# Mutating a nanobody against a PqqD family protein

The target is a PqqD family protein from Eubacterium: MKIKQGFILRNVAGNNVVVPVGEATIDFNGMMSLNETGAFLFEKMIEGTTKEQLIEQLMSQYEIDADTAKNDVEEFIEKVKKENLFE

The starting nanobody, numbered sequentially along its chain: EVQLVESGGGLVQPGGSLRLSCAASGFTLDDYLGSWVRQAPGKGLEWVAVIYEESSEADYVDSVKGRFTISRDNAKKSLYLQMNSLRAEDTAVYYCARLPIGGVMFVSFDDVRGQGTLVTVSS

Co-folded model of the target and the binder:
């Protein structure tokens, strides 16, 4: 899973937004608002990752159990996929 | 009813300055990120700036850093964009927008912006 080119993550006073730049602005007329967990996962997706790596990294970062991490990662992946942000 | 009304656009020479205003009504501006977006002729909507807390917590697209300053006045329920050292490429219709805080959600600029104000930078 890897995020398309032209999407950048910005942080403003702890508030996270994903905005399109360059050619991405033609087909993506909006932005995503992300909470802290969403921003953490999105940064990994920018570099490219797998679902299993995201689950492990979330568990390590936030000290949560495997079922919670899996559910949160799966929900986040679906939201990103719904907006057609994956390569 | 939620409304955002932009004003302050006009014709200005390169190197000049303008201050855009955005009057907000029908919601509590403090509960949202304030933002400016712009659309140049024949282009898509480009994010310009975002502010959470006035003066200390703002971010800008690289092409306007050091030239534009976003601000807000909660008493006047207003958002502002001070534009200095204007260039021809800054010619666009400028829109203010309110953006939600937190969660994980997509927000269409068409759903959260005003009607716009035209800025023309020309000799």
């Amino acid at each position: 899973m890897k995020i398309k080119q032209g999407f950048i993550l910005r942080n403003v006073a702890g508030n996270n937004v994903v905005v399109p730049v360059g050619e991405a602005t033609i087909d993506f007329n909006g932005m995503m608002s992300l909470n802290e967990t969403g921003a953490f996962l999105f940064e990994k997706m920018i570099e490219g990752t797998t679902k299993e790596q995201l689950i492990e990294q979330l568990m390590s970062q936030y000290e949560i159990d495997a079922d919670t991490a899996k559910n949160d990662v799966e929900e986040f992946i679906e939201k990103v996929k719904k907006e057609n942000l994956f390569e | 009813e939620v409304q955002l009304v932009e004003s302050g656009g006009g014709l200005v020479q390169p190197g000049g300055s303008l201050r855009l205003s955005c009057a907000a009504s029908g919601f509590t501006l403090d509960d949202y990120l304030g933002s400016w977006v712009r659309q140049a002729p024949g282009k898509g909507l480009e994010w310009v700036a975002v502010i959470y807390e006035e003066s200390s917590e703002a971010d800008y697209v690289d092409s306007v850093k050091g030239r534009f300053t976003i601000s807000r006045d909660n008493a006047k329920k207003s958002l502002y964009l001070q534009m200095n050292s204007l260039r021809a490429e800054d010619t666009a219709v400028y829109y203010c927008a309110r953006l939600p805080i937190g969660g994980v959600m997509f927000v269409s600029f068409d759903d959260v912006r005003g009607q716009g104000t035209l800025v023309t930078v020309s000799s």

Every structure and binding effect here is a computational prediction, with no experimental measurement behind it.

## F109Y

The first candidate, F109Y in CDR3, ranks about level with the starting design, which remains the current lead. Either ring lies against target N29, G30 and M31, with a backbone hydrogen bond to N29. The added hydroxyl finds no new partner.

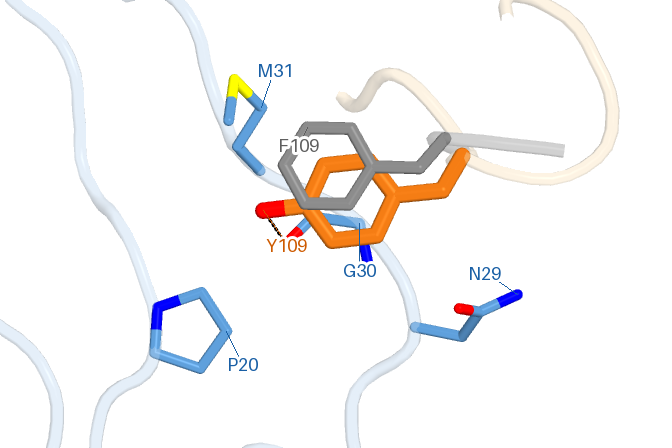
F109Y beside target P20, N29, G30 and M31, with the old side chain gray, the new one orange and target residues blue. Only one of the repeated predictions is pictured each time, with dashes for its possible hydrogen bonds; only those that persist from model to model count as bonds in the text.

## L99N

With L99N in CDR3, the nanobody is predicted to bind worse, so leucine stays. L99 rests against target M31, and a polar amide is probably a poor partner for that hydrophobic side chain. The candidate cannot be placed reliably on the target, however, so its contacts are unknown.

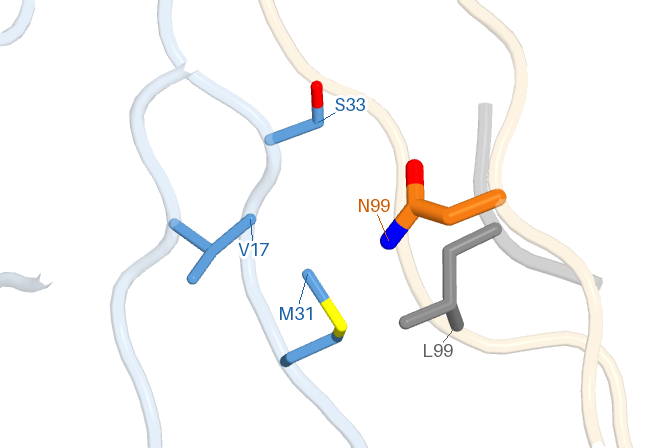
L99N, laid onto the earlier design's pose, with target V17, M31 and S33.

## F106W

The CDR3 mutation F106W ranks higher and becomes the current lead. Phenylalanine touches target F28, G30, M32 and E83; tryptophan keeps them all and adds M31. Its broader ring plausibly covers this largely nonpolar patch more fully.

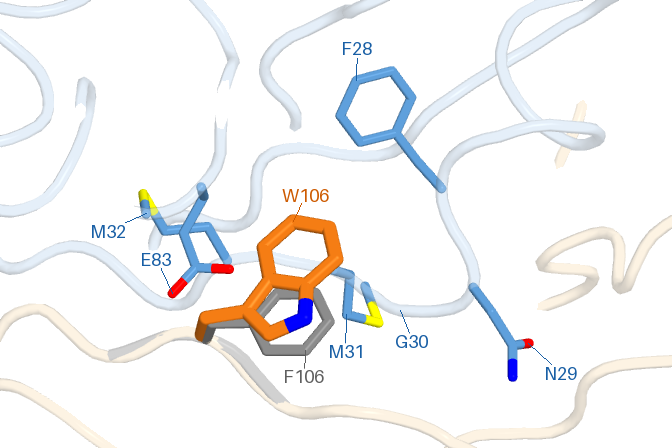
F106W among target F28, G30, M31, M32 and E83.

## W106V

Valine at the same position, W106V, ranks lower, and tryptophan is kept. The small branched side chain still reaches target F28, M32 and E83 but loses G30 and M31. Across valine, phenylalanine and tryptophan, the ranking appears to follow how much of the patch is covered.

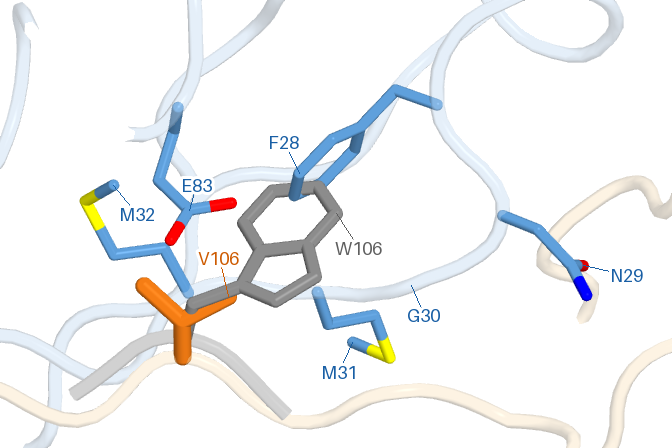
W106V with target F28, G30, M31, M32 and E83.

## Y52L

In CDR2, Y52L leaves predicted binding about the same and is not adopted. Tyrosine contacts target A13 and N15, whereas leucine contacts V12 and N15. Binder V50 meanwhile loses its hold on V12, so the packing seems merely to be redistributed.

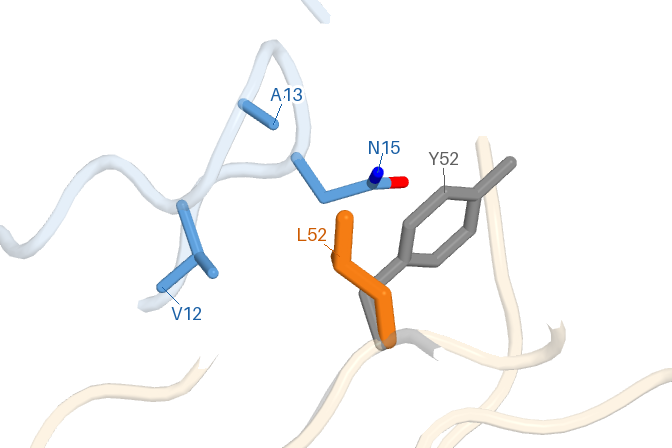
Y52L near target V12, A13 and N15.

## V104E

The candidate carrying V104E in CDR3 is predicted to bind worse and is set aside. Valine nestles against target L34, F76 and K79, while glutamate only grazes L34 and N35. A carboxylate probably suits this hydrophobic spot poorly, even with a lysine nearby. CDR2 contacts shift too: binder Y52 and E57 trade target A13 for V12, which binder V50 no longer touches.

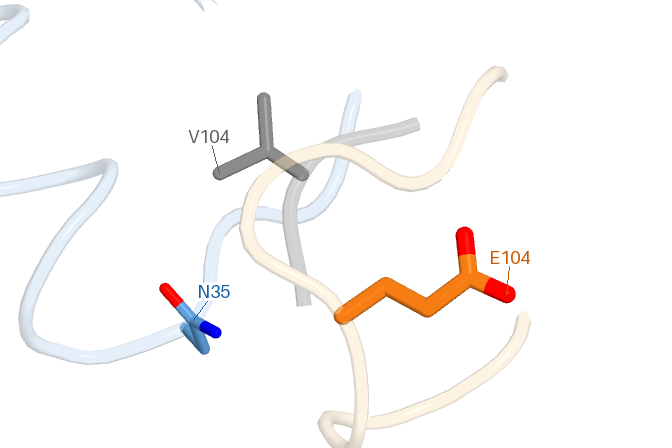
V104E beside target N35, with the old binder laid onto the new pose.

## G103H

G103H, next door in CDR3, makes little difference to the ranking, so glycine remains. Its backbone hydrogen bond to target N35 gives way to bonds with S33 and L34, and binder V104 now touches N35. In CDR2, E57 gains target V12, while V50 loses V12 and Y52 loses A13. These exchanges may roughly cancel.

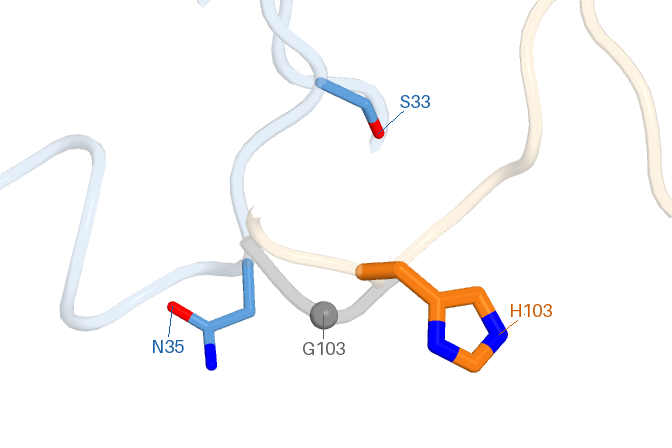
G103H alongside target S33 and N35.

## Y52H

Back in CDR2, Y52H is predicted to bind better and joins F106W in the current lead. Histidine sits against target V12 and A13, where tyrosine touches A13 and N15. Binder E53 gains a hydrogen bond to N15 and binder E57 reaches V12, although framework W47 loses target M31.

The compact polar ring may let its neighbors settle more favorably. Reaching V12 is unlikely to be the whole explanation, since leucine does that without benefit.

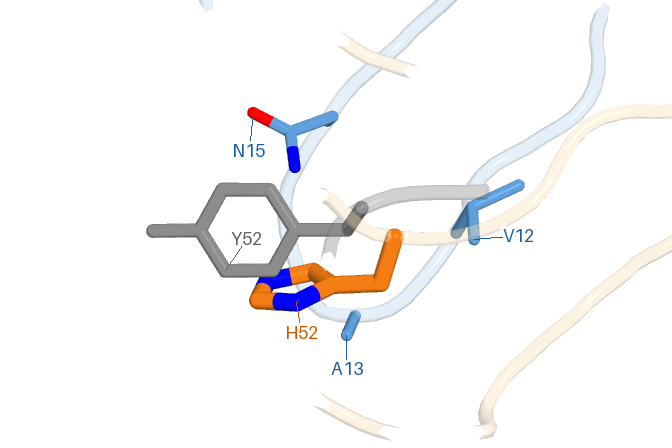
Y52H with target V12, A13 and N15.

## V104Y

Placing tyrosine in CDR3 with V104Y ranks lower, so valine stays. The ring retains target L34, F76 and K79 and adds N35 and G38. Elsewhere, binder W106 gains target F7 and binder E57 loses target V12. The contacts do not readily explain the drop, though the site may prefer a small hydrophobic side chain.

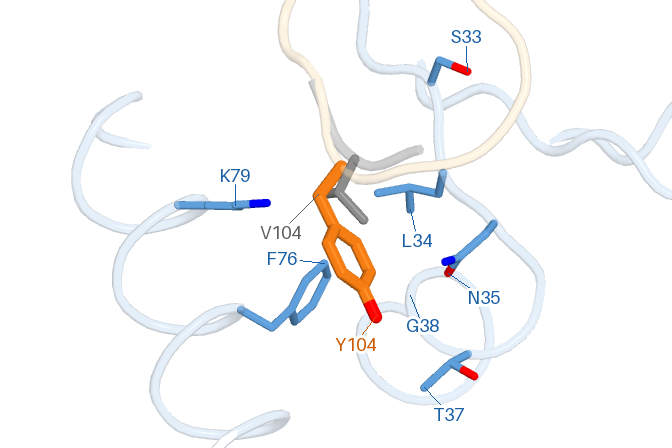
V104Y among target L34, N35, G38, F76 and K79.

## F109W

The F109W candidate ranks higher and takes over as the current lead. This CDR3 tryptophan preserves the backbone hydrogen bond to target N29 and the packing against N29, G30 and M31, while extending to V19. Framework W47 also picks up target I8. Since tyrosine makes no difference here, the larger ring surface may matter more than added polarity.

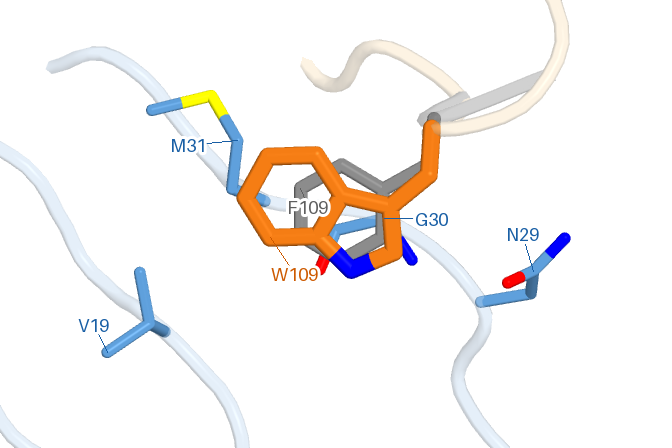
F109W beside target V19, N29, G30 and M31.

## E53T

Predicted binding hardly moves with E53T in CDR2, and glutamate is retained. Threonine gives up the hydrogen bond to target N15 and makes no lasting contact, while binder H52 loses target V12. In possible compensation, binder E57 bonds to the backbone of target A13 and binder I101 leans on N15. The E53 hydrogen bond therefore looks dispensable.

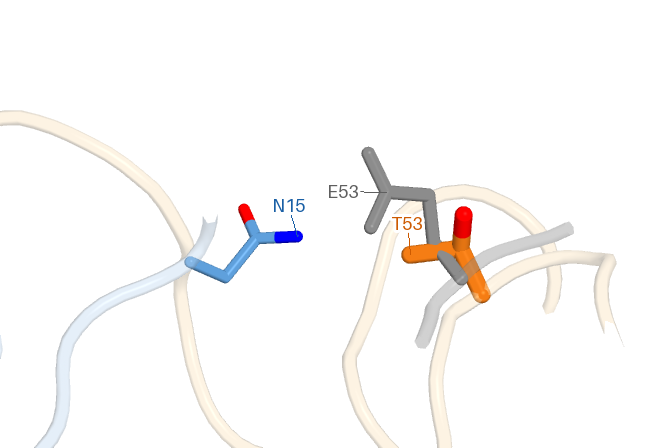
E53T next to target N15.

## I101Q

The CDR3 mutation I101Q ranks on a par with the current lead and is not carried forward. Isoleucine only brushes target N15 and S33, and glutamine only brushes N15, so there is probably little to lose. A new hydrogen bond from binder E57 to the target A13 backbone brings no evident gain.

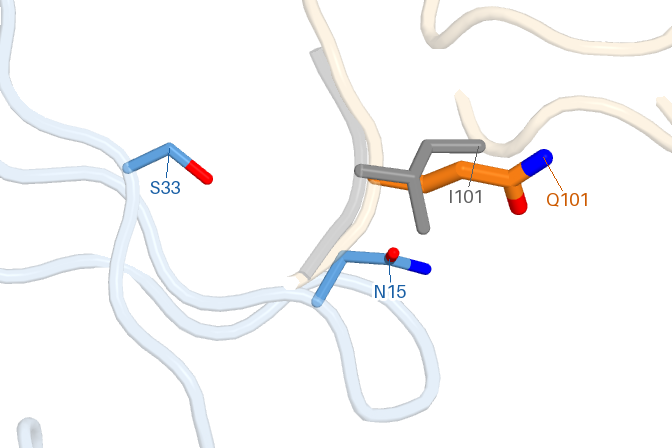
I101Q near target N15 and S33.

## D110Q

Removing a CDR3 charge with D110Q leaves the ranking essentially unchanged, and the current lead stands. Aspartate forms a hydrogen bond with target N29, whereas glutamine has no stable partner. Binder W109 also loses target V19, which suggests that this contact alone does not account for the advantage of tryptophan.

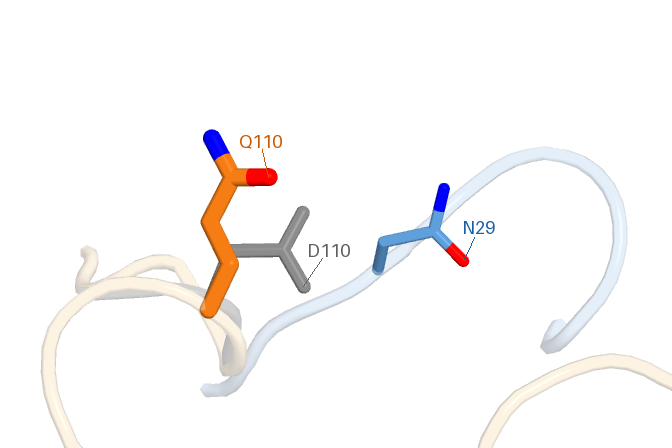
D110Q beside target N29.

## E57L

With E57L in CDR2, the candidate is predicted to bind about as well as the current lead, which keeps its glutamate. E57 rests on target A13, while leucine only skims V12 and A13. Extra hydrophobicity presumably offers little when the side chain does not pack closely.

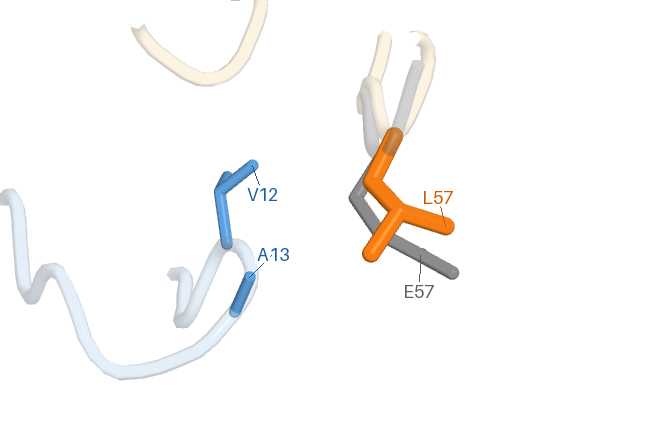
E57L with target V12 and A13.

## G102Q

G102Q in CDR3 ranks about the same, so glycine is kept. The glycine backbone forms a hydrogen bond with target S33, a residue that glutamine scarcely reaches. The contacts do not show why losing this bond costs so little.

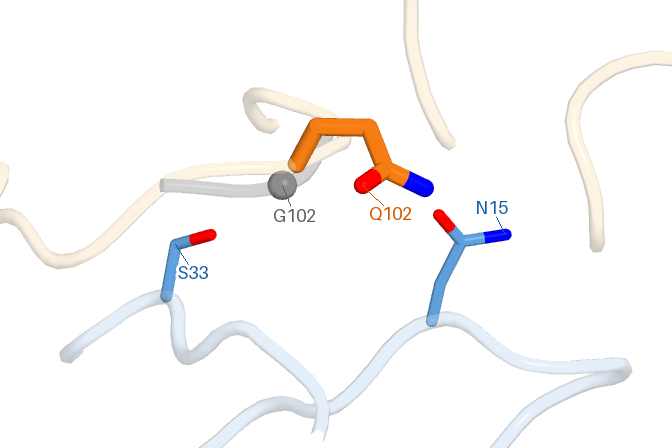
G102Q alongside target N15 and S33.

## D59E

Lengthening an acidic CDR2 side chain with D59E has no clear effect on rank and is not adopted. Both residues lie against target R10 and form a salt bridge with it, so the pairing seems to tolerate either length. Binder V50 gains contact with target V12, without apparent benefit.

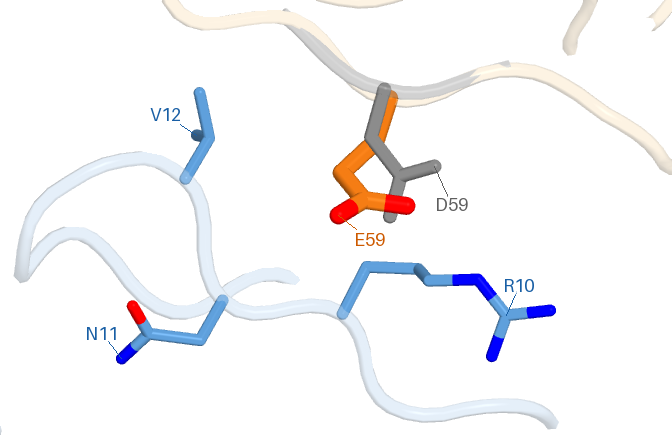
D59E near target R10, N11 and V12.

## L99I

The CDR3 mutation L99I ranks level with the current lead, and leucine remains. Isoleucine keeps target M31 and adds V17. Binder E57 gains a bond to the target A13 backbone and binder I101 meets target N15, but binder G102 and W109 lose target S33 and V19, respectively. Set beside L99N, this suggests that hydrophobic character matters more here than exact branching.

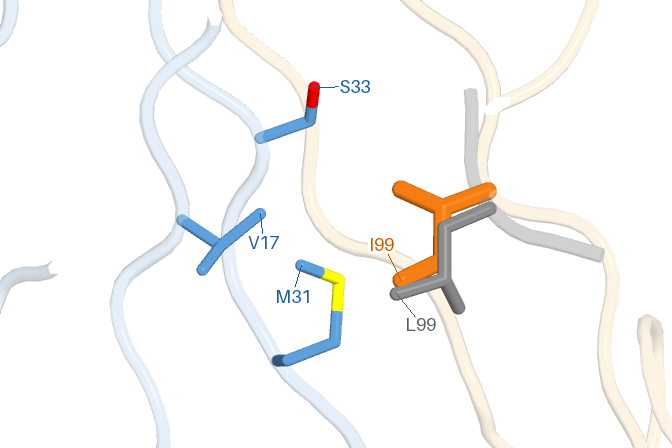
L99I among target V17, M31 and S33.

## Y52H, F106W and F109W together

The best design overall carries Y52H, F106W and F109W. It is predicted to bind far better than the starting nanobody, and its interface is modelled with confidence.

Its sequence is: EVQLVESGGGLVQPGGSLRLSCAASGFTLDDYLGSWVRQAPGKGLEWVAVIHEESSEADYVDSVKGRFTISRDNAKKSLYLQMNSLRAEDTAVYYCARLPIGGVMWVSWDDVRGQGTLVTVSS

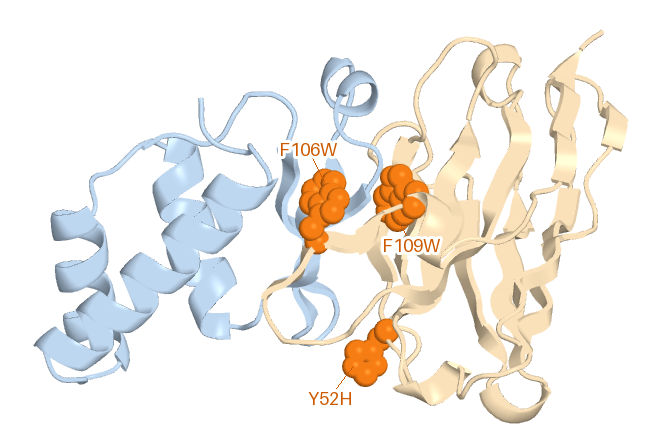
The whole final complex, with the target pale blue, the binder pale orange and the Y52H, F106W and F109W side chains as orange spheres.

## What this target wants from a binder

The predictions favor a CDR3 that runs along target residues 29 to 35, pairing backbone to backbone: binder G103 with target N35, M105 with S33, V107 with M31 and W109 with N29. Around this pairing, tryptophan is the preferred residue of those tried at binder positions 106 and 109, probably because it spreads over the nonpolar surface around target G30 and M31. Binder position 104 does best with a compact valine against target F76 and K79, and position 99 accepts leucine or isoleucine against target M31.

In CDR2, histidine is favored at position 52, beside target V12 and A13. Framework W47 covers target I8 and V19, while binder D59 and D62 form salt bridges with target R10, and glutamate serves equally well at 59. The single mutations tried at binder positions 53, 57, 101, 102, 103 and 110 change little, even when a hydrogen bond is lost.

The changes to avoid, on these predictions, are a polar asparagine at binder position 99, a charged glutamate or bulky tyrosine at 104, and a small side chain such as valine at 106.